Q: What are the two sequences?

A: The target is the phage transcriptional regulator AlpA from Alteromonadaceae: MTITFSHRVIRRPETLSLIGCSKTTLHYLQKQRLFVKPINIGQRAVGYLEHEVQAIIAARAANQSDSEIRFLVEKLEETRTHSANAFLKSVVQYSLTEKKEFAA

The starting design is an 86-residue minibinder: HHQLLKQFKQQAKQALQLLKQAKKQASKEELKEVFVQAILQMTQLFQQILQQLQQQQGKSEEGKELQKELREAFKEFFREAFKIAS

Modelled complex:
Amino acid sequence: MTITFSHRVIRRPETLSLIGCSKTTLHYLQKQRLFVKPINIGQRAVGYLEHEVQAIIAARAANQSDSEIRFLVEKLEETRTHSANAFLKSVVQYSLTEKKEFAA
Amino acid sequence: HHQLLKQFKQQAKQALQLLKQAKKQASKEELKEVFVQAILQMTQLFQQILQQLQQQQGKSEEGKELQKELREAFKEFFREAFKIAS
Repeated sequence: MTITFSHRVIRRPETLSLIGCSKTTLHYLQKQRLFVKPINIGQRAVGYLEHEVQAIIAARAANQSDSEIRFLVEKLEETRTHSANAFLKSVVQYSLTEKKEFAA
Repeated sequence: HHQLLKQFKQQAKQALQLLKQAKKQASKEELKEVFVQAILQMTQLFQQILQQLQQQQGKSEEGKELQKELREAFKEFFREAFKIAS
């Protein structure tokens, strides 16, 4: 088993499939700040960062409240605007400060 | 078997310790970054371990109990992380 951050960009159909909801429901969740807005991926195309989608799904699976999910959504979007450099530095620092136990 | 749950709990404890330290010593901006990193890391670990438990243990009673314990540990982690970062 490998534990890695995913930077995969997924389009709306795959995002809807992962969530298990309709396009209309996704739009409503975004208006309620319960799901992240898409990112621009060029030529007027948009997509979603898979790790953000998975984080929101996991928070739901862990029975987090709407308030807690809104906080997570806000911080996920805020981290996008702070830059890939800050995010990358933080990920490397956490990996280096604690060895992952590689069971089996 | 229970090794995966132990791994999750150990990583969660370490992530929370880093969050508490950042709350006391880091800027508000750095706290936000530590919070997001902790959430992303633990969410990915949670999903990977959950998938592995489902594949290895299936619908057995041990498997159902381990999955329940994992979900509770993640819920506790998320609750504590939210408290520290808010």

Q: Where is the site?

A: It covers the target's helical stretches within H51 to A62 and S67 to T79, plus loop residues I3 to F5, N63, Q64 and H82. The starting design, our first baseline, has no reliable placement on the target. All structures and effects here are computational predictions, and real binding may differ.

Q: Round 1 is Q11N, in the binder's first helix. What happens?

A: Q11 has no dependable contacts to start from. Binding is predicted to stay about the same. The binder remains unplaced with the shorter amide, and Q11 stays.

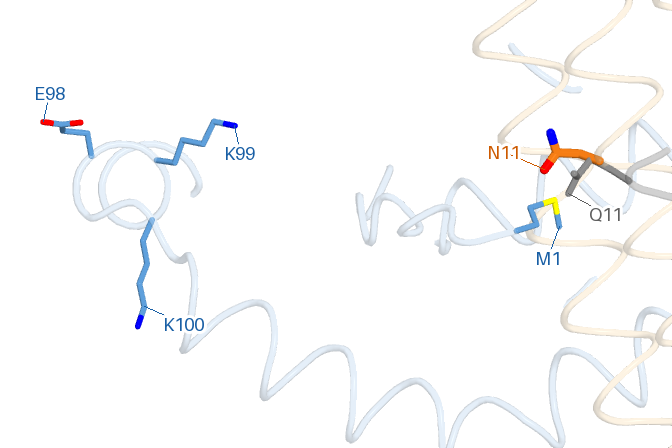
Q11N near target M1, E98, K99 and K100, with the old side chain gray, the new one orange and target residues blue. Dashes in these pictures mark polar contacts in a single prediction; some don't hold up in repeat predictions, and the text doesn't count them.

Q: What about I39L, in the second helix?

A: I39 likewise has no partner that can be assigned. Leucine is predicted to diminish binding and is dropped. With neither version confidently docked, contacts cannot explain why.

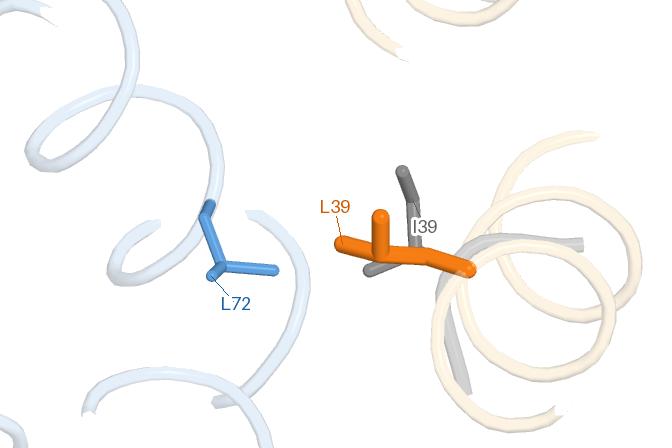
I39L with target L72.

Q: And F82Y, in the third helix?

A: F82's contacts are also uncertain. This substitution is predicted to boost binding greatly and enters the baseline. The binder now settles into a defined position, with Y82 against target E68 and F71. A ring with a polar tip plausibly suits a spot between an aromatic and an acidic residue, though no hydrogen bond from the hydroxyl appears.

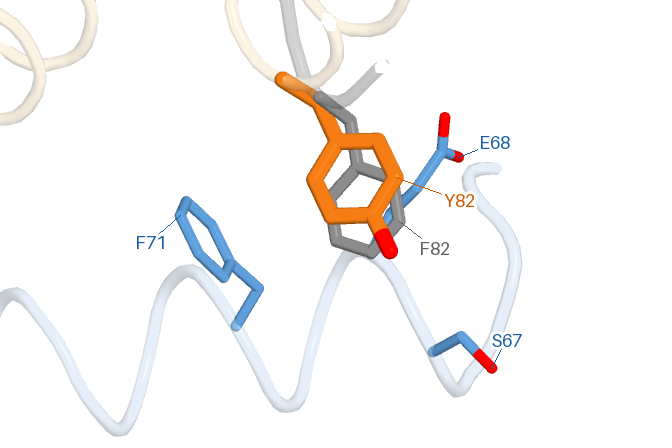
F82Y with target S67, E68 and F71.

Q: What does V34L do in the second helix?

A: V34 makes no consistent contact with the target. Leucine is predicted to diminish binding sharply, so valine stays. L34 makes none either, but binder T43 loses target A55, and binder K75 loses its hydrogen bond to the target's N63 backbone. Binder Q44 gains one to the target's T4 backbone. The larger side chain may act indirectly, by altering how the helices sit.

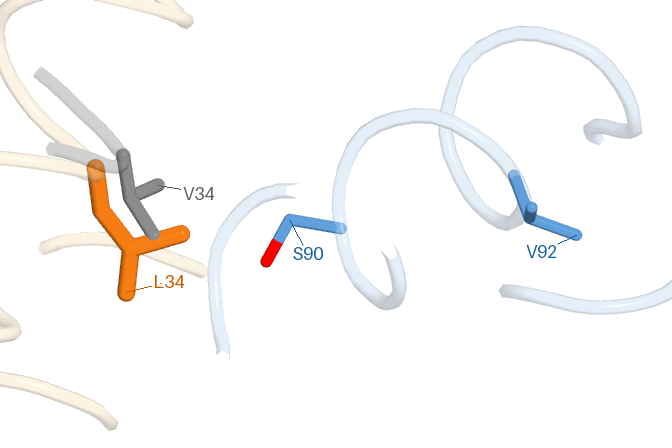
V34L with target S90 and V92.

Q: How does A85Q fare, near the end of the third helix?

A: A85 rests against target F71. The substitution is predicted to diminish binding severely and is discarded. The binder loses its defined placement, perhaps because a long polar side chain cannot fit where a methyl group meets the ring.

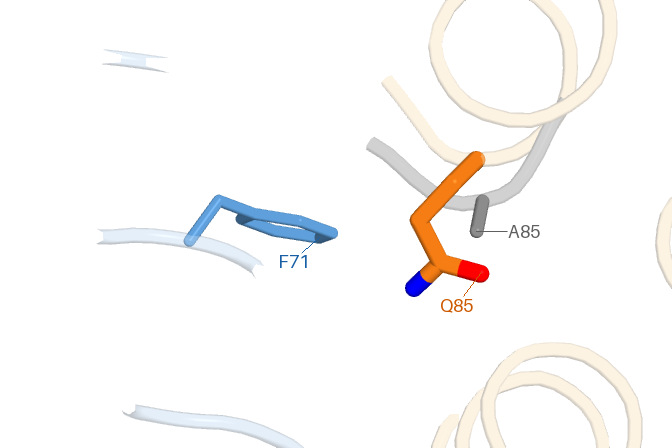
A85Q with target F71.

Q: What comes of L40A, in the second helix?

A: L40 lies against target F5 and H51. Alanine is predicted to diminish binding greatly, and leucine is retained. A40 still touches F5 but misses H51, and binder K75 loses its bond to the target's N63 backbone. Leucine's reach seems necessary to span both rings.

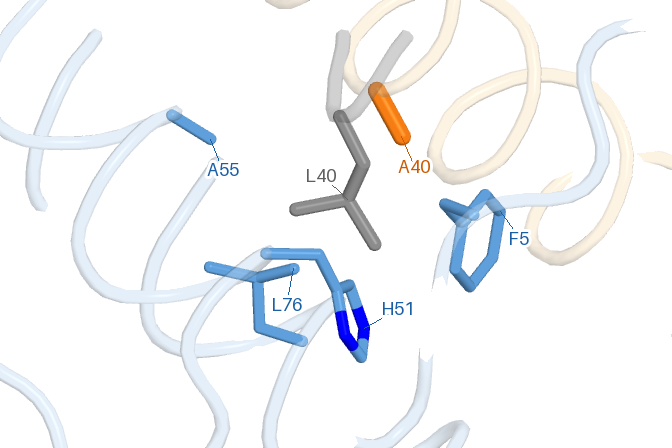
L40A with target F5, H51, A55 and L76.

Q: And S86A, at the binder's C-terminus?

A: S86 touches target F71. The change is predicted to diminish binding, so serine remains. Alanine touches F71 too, leaving the loss unexplained by contacts.

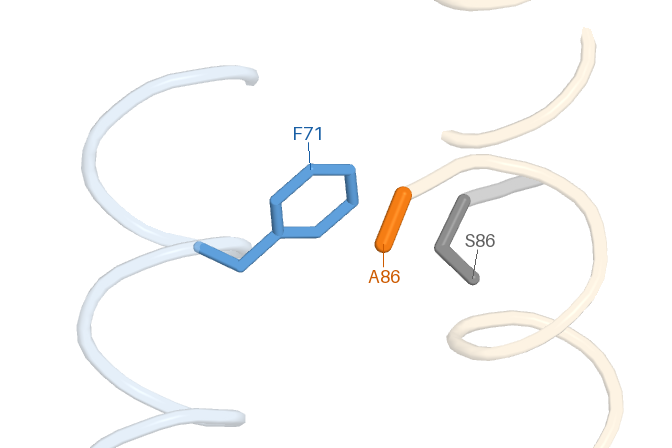
S86A with target F71.

Q: Round 8 is Q41R, in the second helix. What follows?

A: Q41 leans on target I3. Predicted binding is essentially unchanged, and the baseline stands. The binder shifts, bringing both R41 and its Q44 against target F5. One set of contacts apparently substitutes for another.

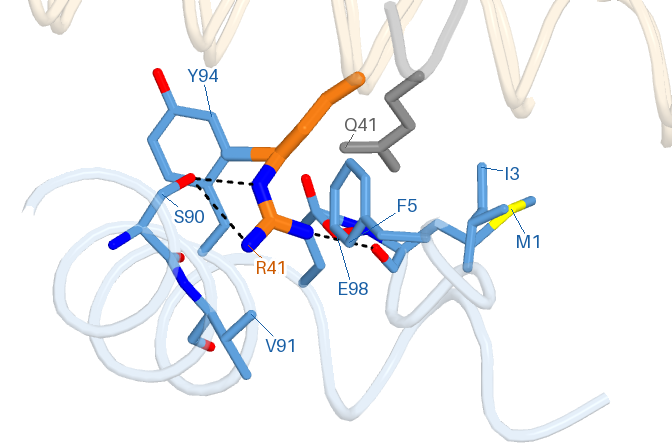
Q41R with target M1, I3, F5, S90, V91, Y94 and E98.

Q: What about L40Q?

A: This again replaces the leucine touching target F5 and H51. Glutamine is predicted to diminish binding steeply and is rejected. No reliable docking survives. Alongside the alanine result, this suggests the position needs both bulk and hydrophobic character.

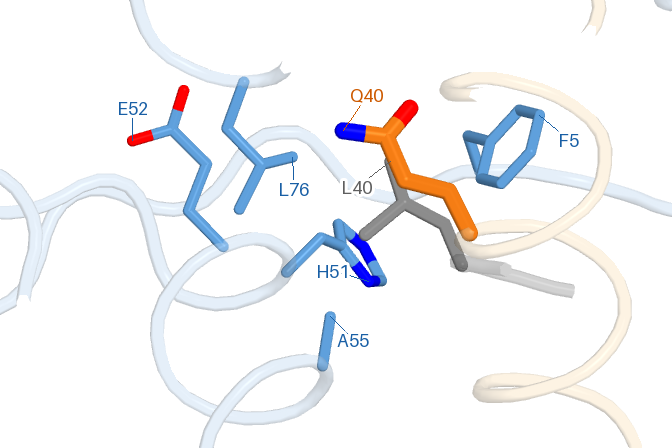
L40Q with target F5, H51, E52, A55 and L76.

Q: What does the binder's K75R do, in the third helix?

A: That lysine hydrogen-bonds to the target's N63 backbone, lies against target Q64, and bonds to Q64 through its own backbone. Arginine is predicted to boost binding and joins the baseline. It keeps the same contacts, while binder Q41 loses target I3. The guanidinium group may offer the loop better hydrogen-bond geometry, but the contacts alone do not show why it helps.

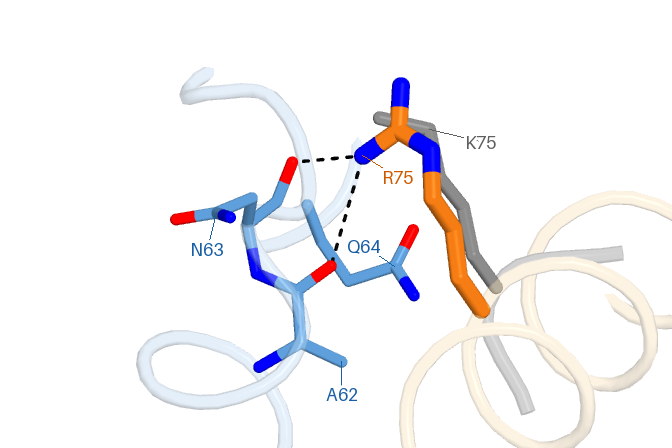
Binder K75R with target A62, N63 and Q64.

Q: And R79N, one helical turn along?

A: R79 only grazes target Q64 and E68. Asparagine is predicted to diminish binding and is set aside. Its contacts are just as faint, so they give no clear reason. Asparagine's weak tendency to form helices could contribute.

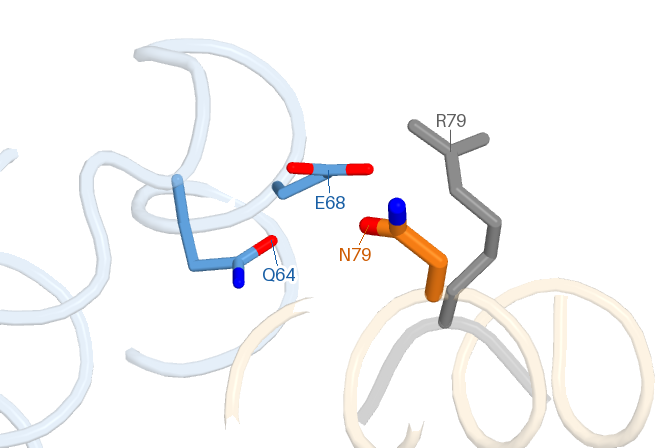
R79N with target Q64 and E68.

Q: Round 12 is L18Q+R79H. What happens?

A: L18, in the first helix, has no lasting target contact, and R79 brushes target Q64 and E68. Together the substitutions are predicted to boost binding, and both are carried forward. Q18 also lacks a steady partner, whereas H79 hydrogen-bonds to E68. That bond is a plausible cause, but this round cannot divide the credit.

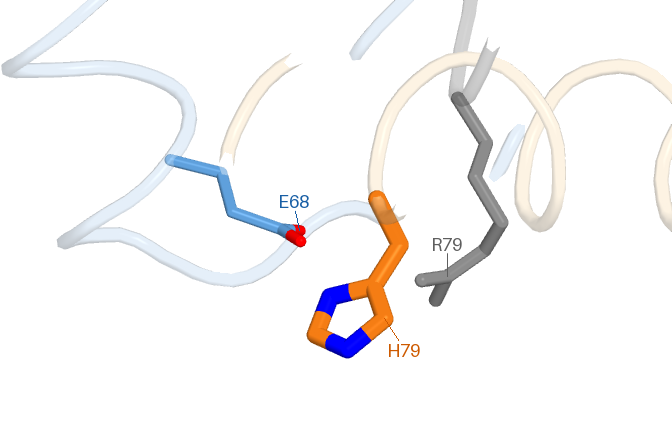
R79H with target E68.

Q: How does Q44Y fare in the second helix?

A: Q44 has no regular partner on the target in this baseline. Tyrosine is predicted to leave binding much as it is, so glutamine stays. Y44 does meet target F5, but as in round 8, extra packing on that ring seems to add little.

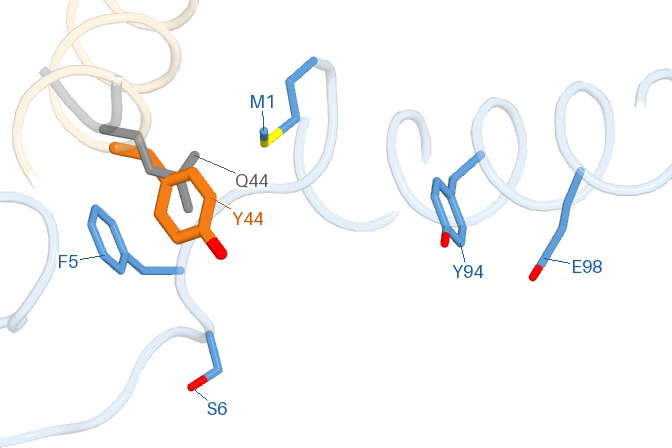
Q44Y with target M1, F5, S6, Y94 and E98.

Q: What about Y82T?

A: Y82 sits against target E68 and F71. The substitution is predicted to diminish binding, and tyrosine is kept. T82 reaches only F71, and binder S86 loses its hold on that ring. Phenylalanine lacks the hydroxyl and threonine lacks the ring, so tyrosine's advantage probably lies in combining reach with a polar tip.

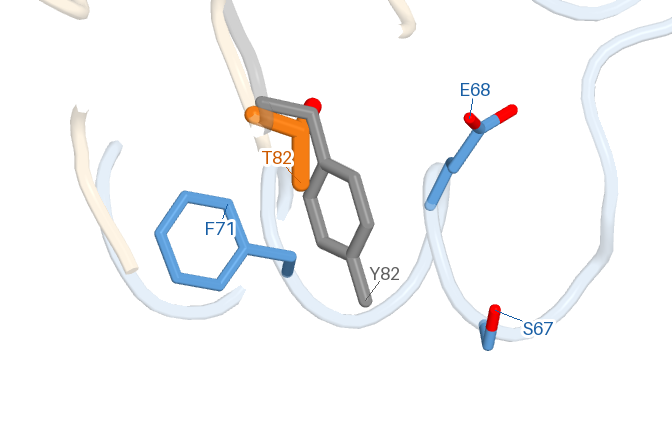
Y82T with target S67, E68 and F71.

Q: And K32D, in the second helix?

A: K32 lies against target K75 and E78, forming a salt bridge with E78. Reversing the charge is predicted to boost binding, and D32 enters the baseline. It touches the target's K75 and forms a salt bridge with it, while binder E29 gains contact with target H82. These gains apparently outweigh having the like-charged E78 close by.

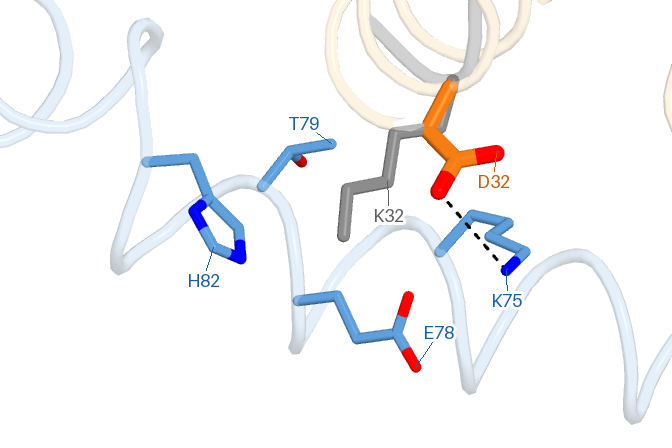
K32D with target K75, E78, T79 and H82.

Q: What does F35A do, one turn further on?

A: F35 nestles against target F71, L72 and K75. Alanine is predicted to diminish binding drastically and is not adopted. A35 holds no steady contact, binder V36 loses target L76, and binder Q47 stops packing against target Q54. The large ring probably fills a hydrophobic patch and steadies the whole helix.

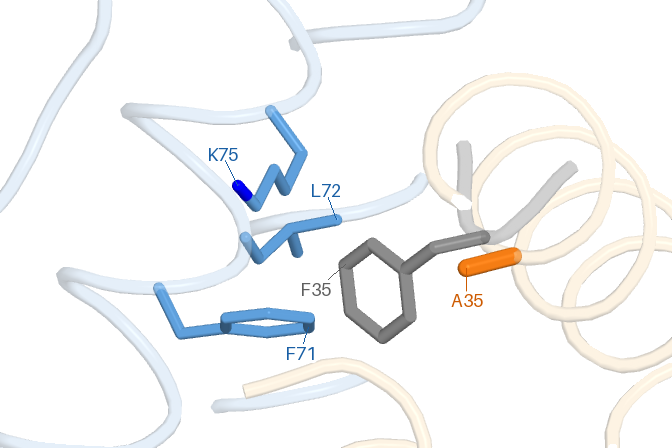
F35A with target F71, L72 and K75.

Q: What comes of H79R?

A: H79 hydrogen-bonds to target E68. Restoring arginine is predicted to diminish binding, so histidine stays. R79 once more only skims target Q64 and E68. Since Q18 is present in both designs, this isolates a benefit from histidine, probably because it places a donor where arginine and asparagine do not. L18Q's own contribution remains unknown.

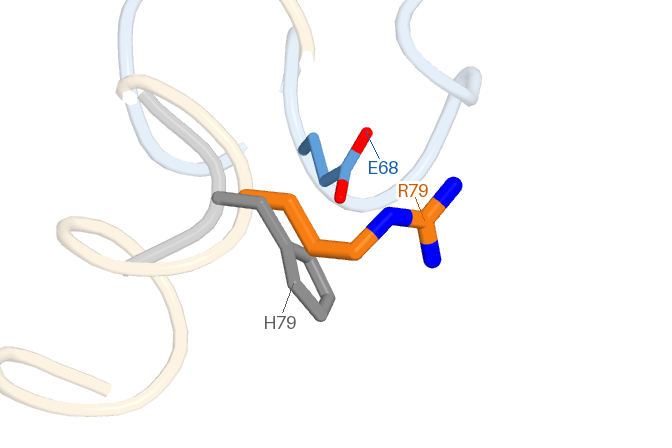
H79R with target E68.

Q: Which design comes out best overall?

A: The one carrying L18Q+K32D+K75R+R79H+F82Y, which has a confident interface and is predicted to bind far better than the start: HHQLLKQFKQQAKQALQQLKQAKKQASKEELDEVFVQAILQMTQLFQQILQQLQQQQGKSEEGKELQKELREAFREFFHEAYKIAS

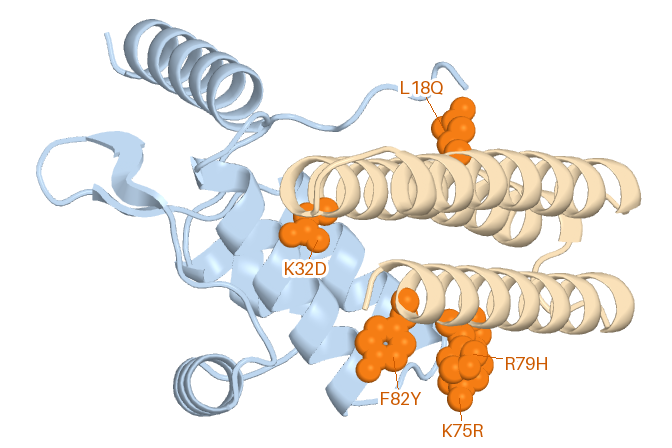
The final complex, with the target pale blue, the binder pale orange and side chains that differ from the start as orange spheres.

Q: What does this target want from a binder?

A: The predictions favor hydrophobic packing from the binder's second and third helices, edged with well-placed polar groups. They favor a large ring at binder position 35 against target F71, L72 and K75, and leucine at 40 across target F5 and H51. Binder V36, I39, F46, F74 and F78 extend this surface toward target A58, A59, A62, L72 and L76, and binder Q47 hydrogen-bonds to target Q54. Of these, only I39 is probed by substitution.

Around target E68 and F71, the predictions prefer tyrosine at binder position 82, histidine at 79, a small alanine at 85 and serine at 86. They also favor arginine at binder position 75 for the target's N63 and Q64 loop, and aspartate at 32 opposite the target's K75.

They argue against shrinking binder residues 35, 40 or 82, putting glutamine at 40 or 85, and swapping V34 or I39 for leucine. Larger side chains at 41 or 44 reach target F5 but bring no predicted gain.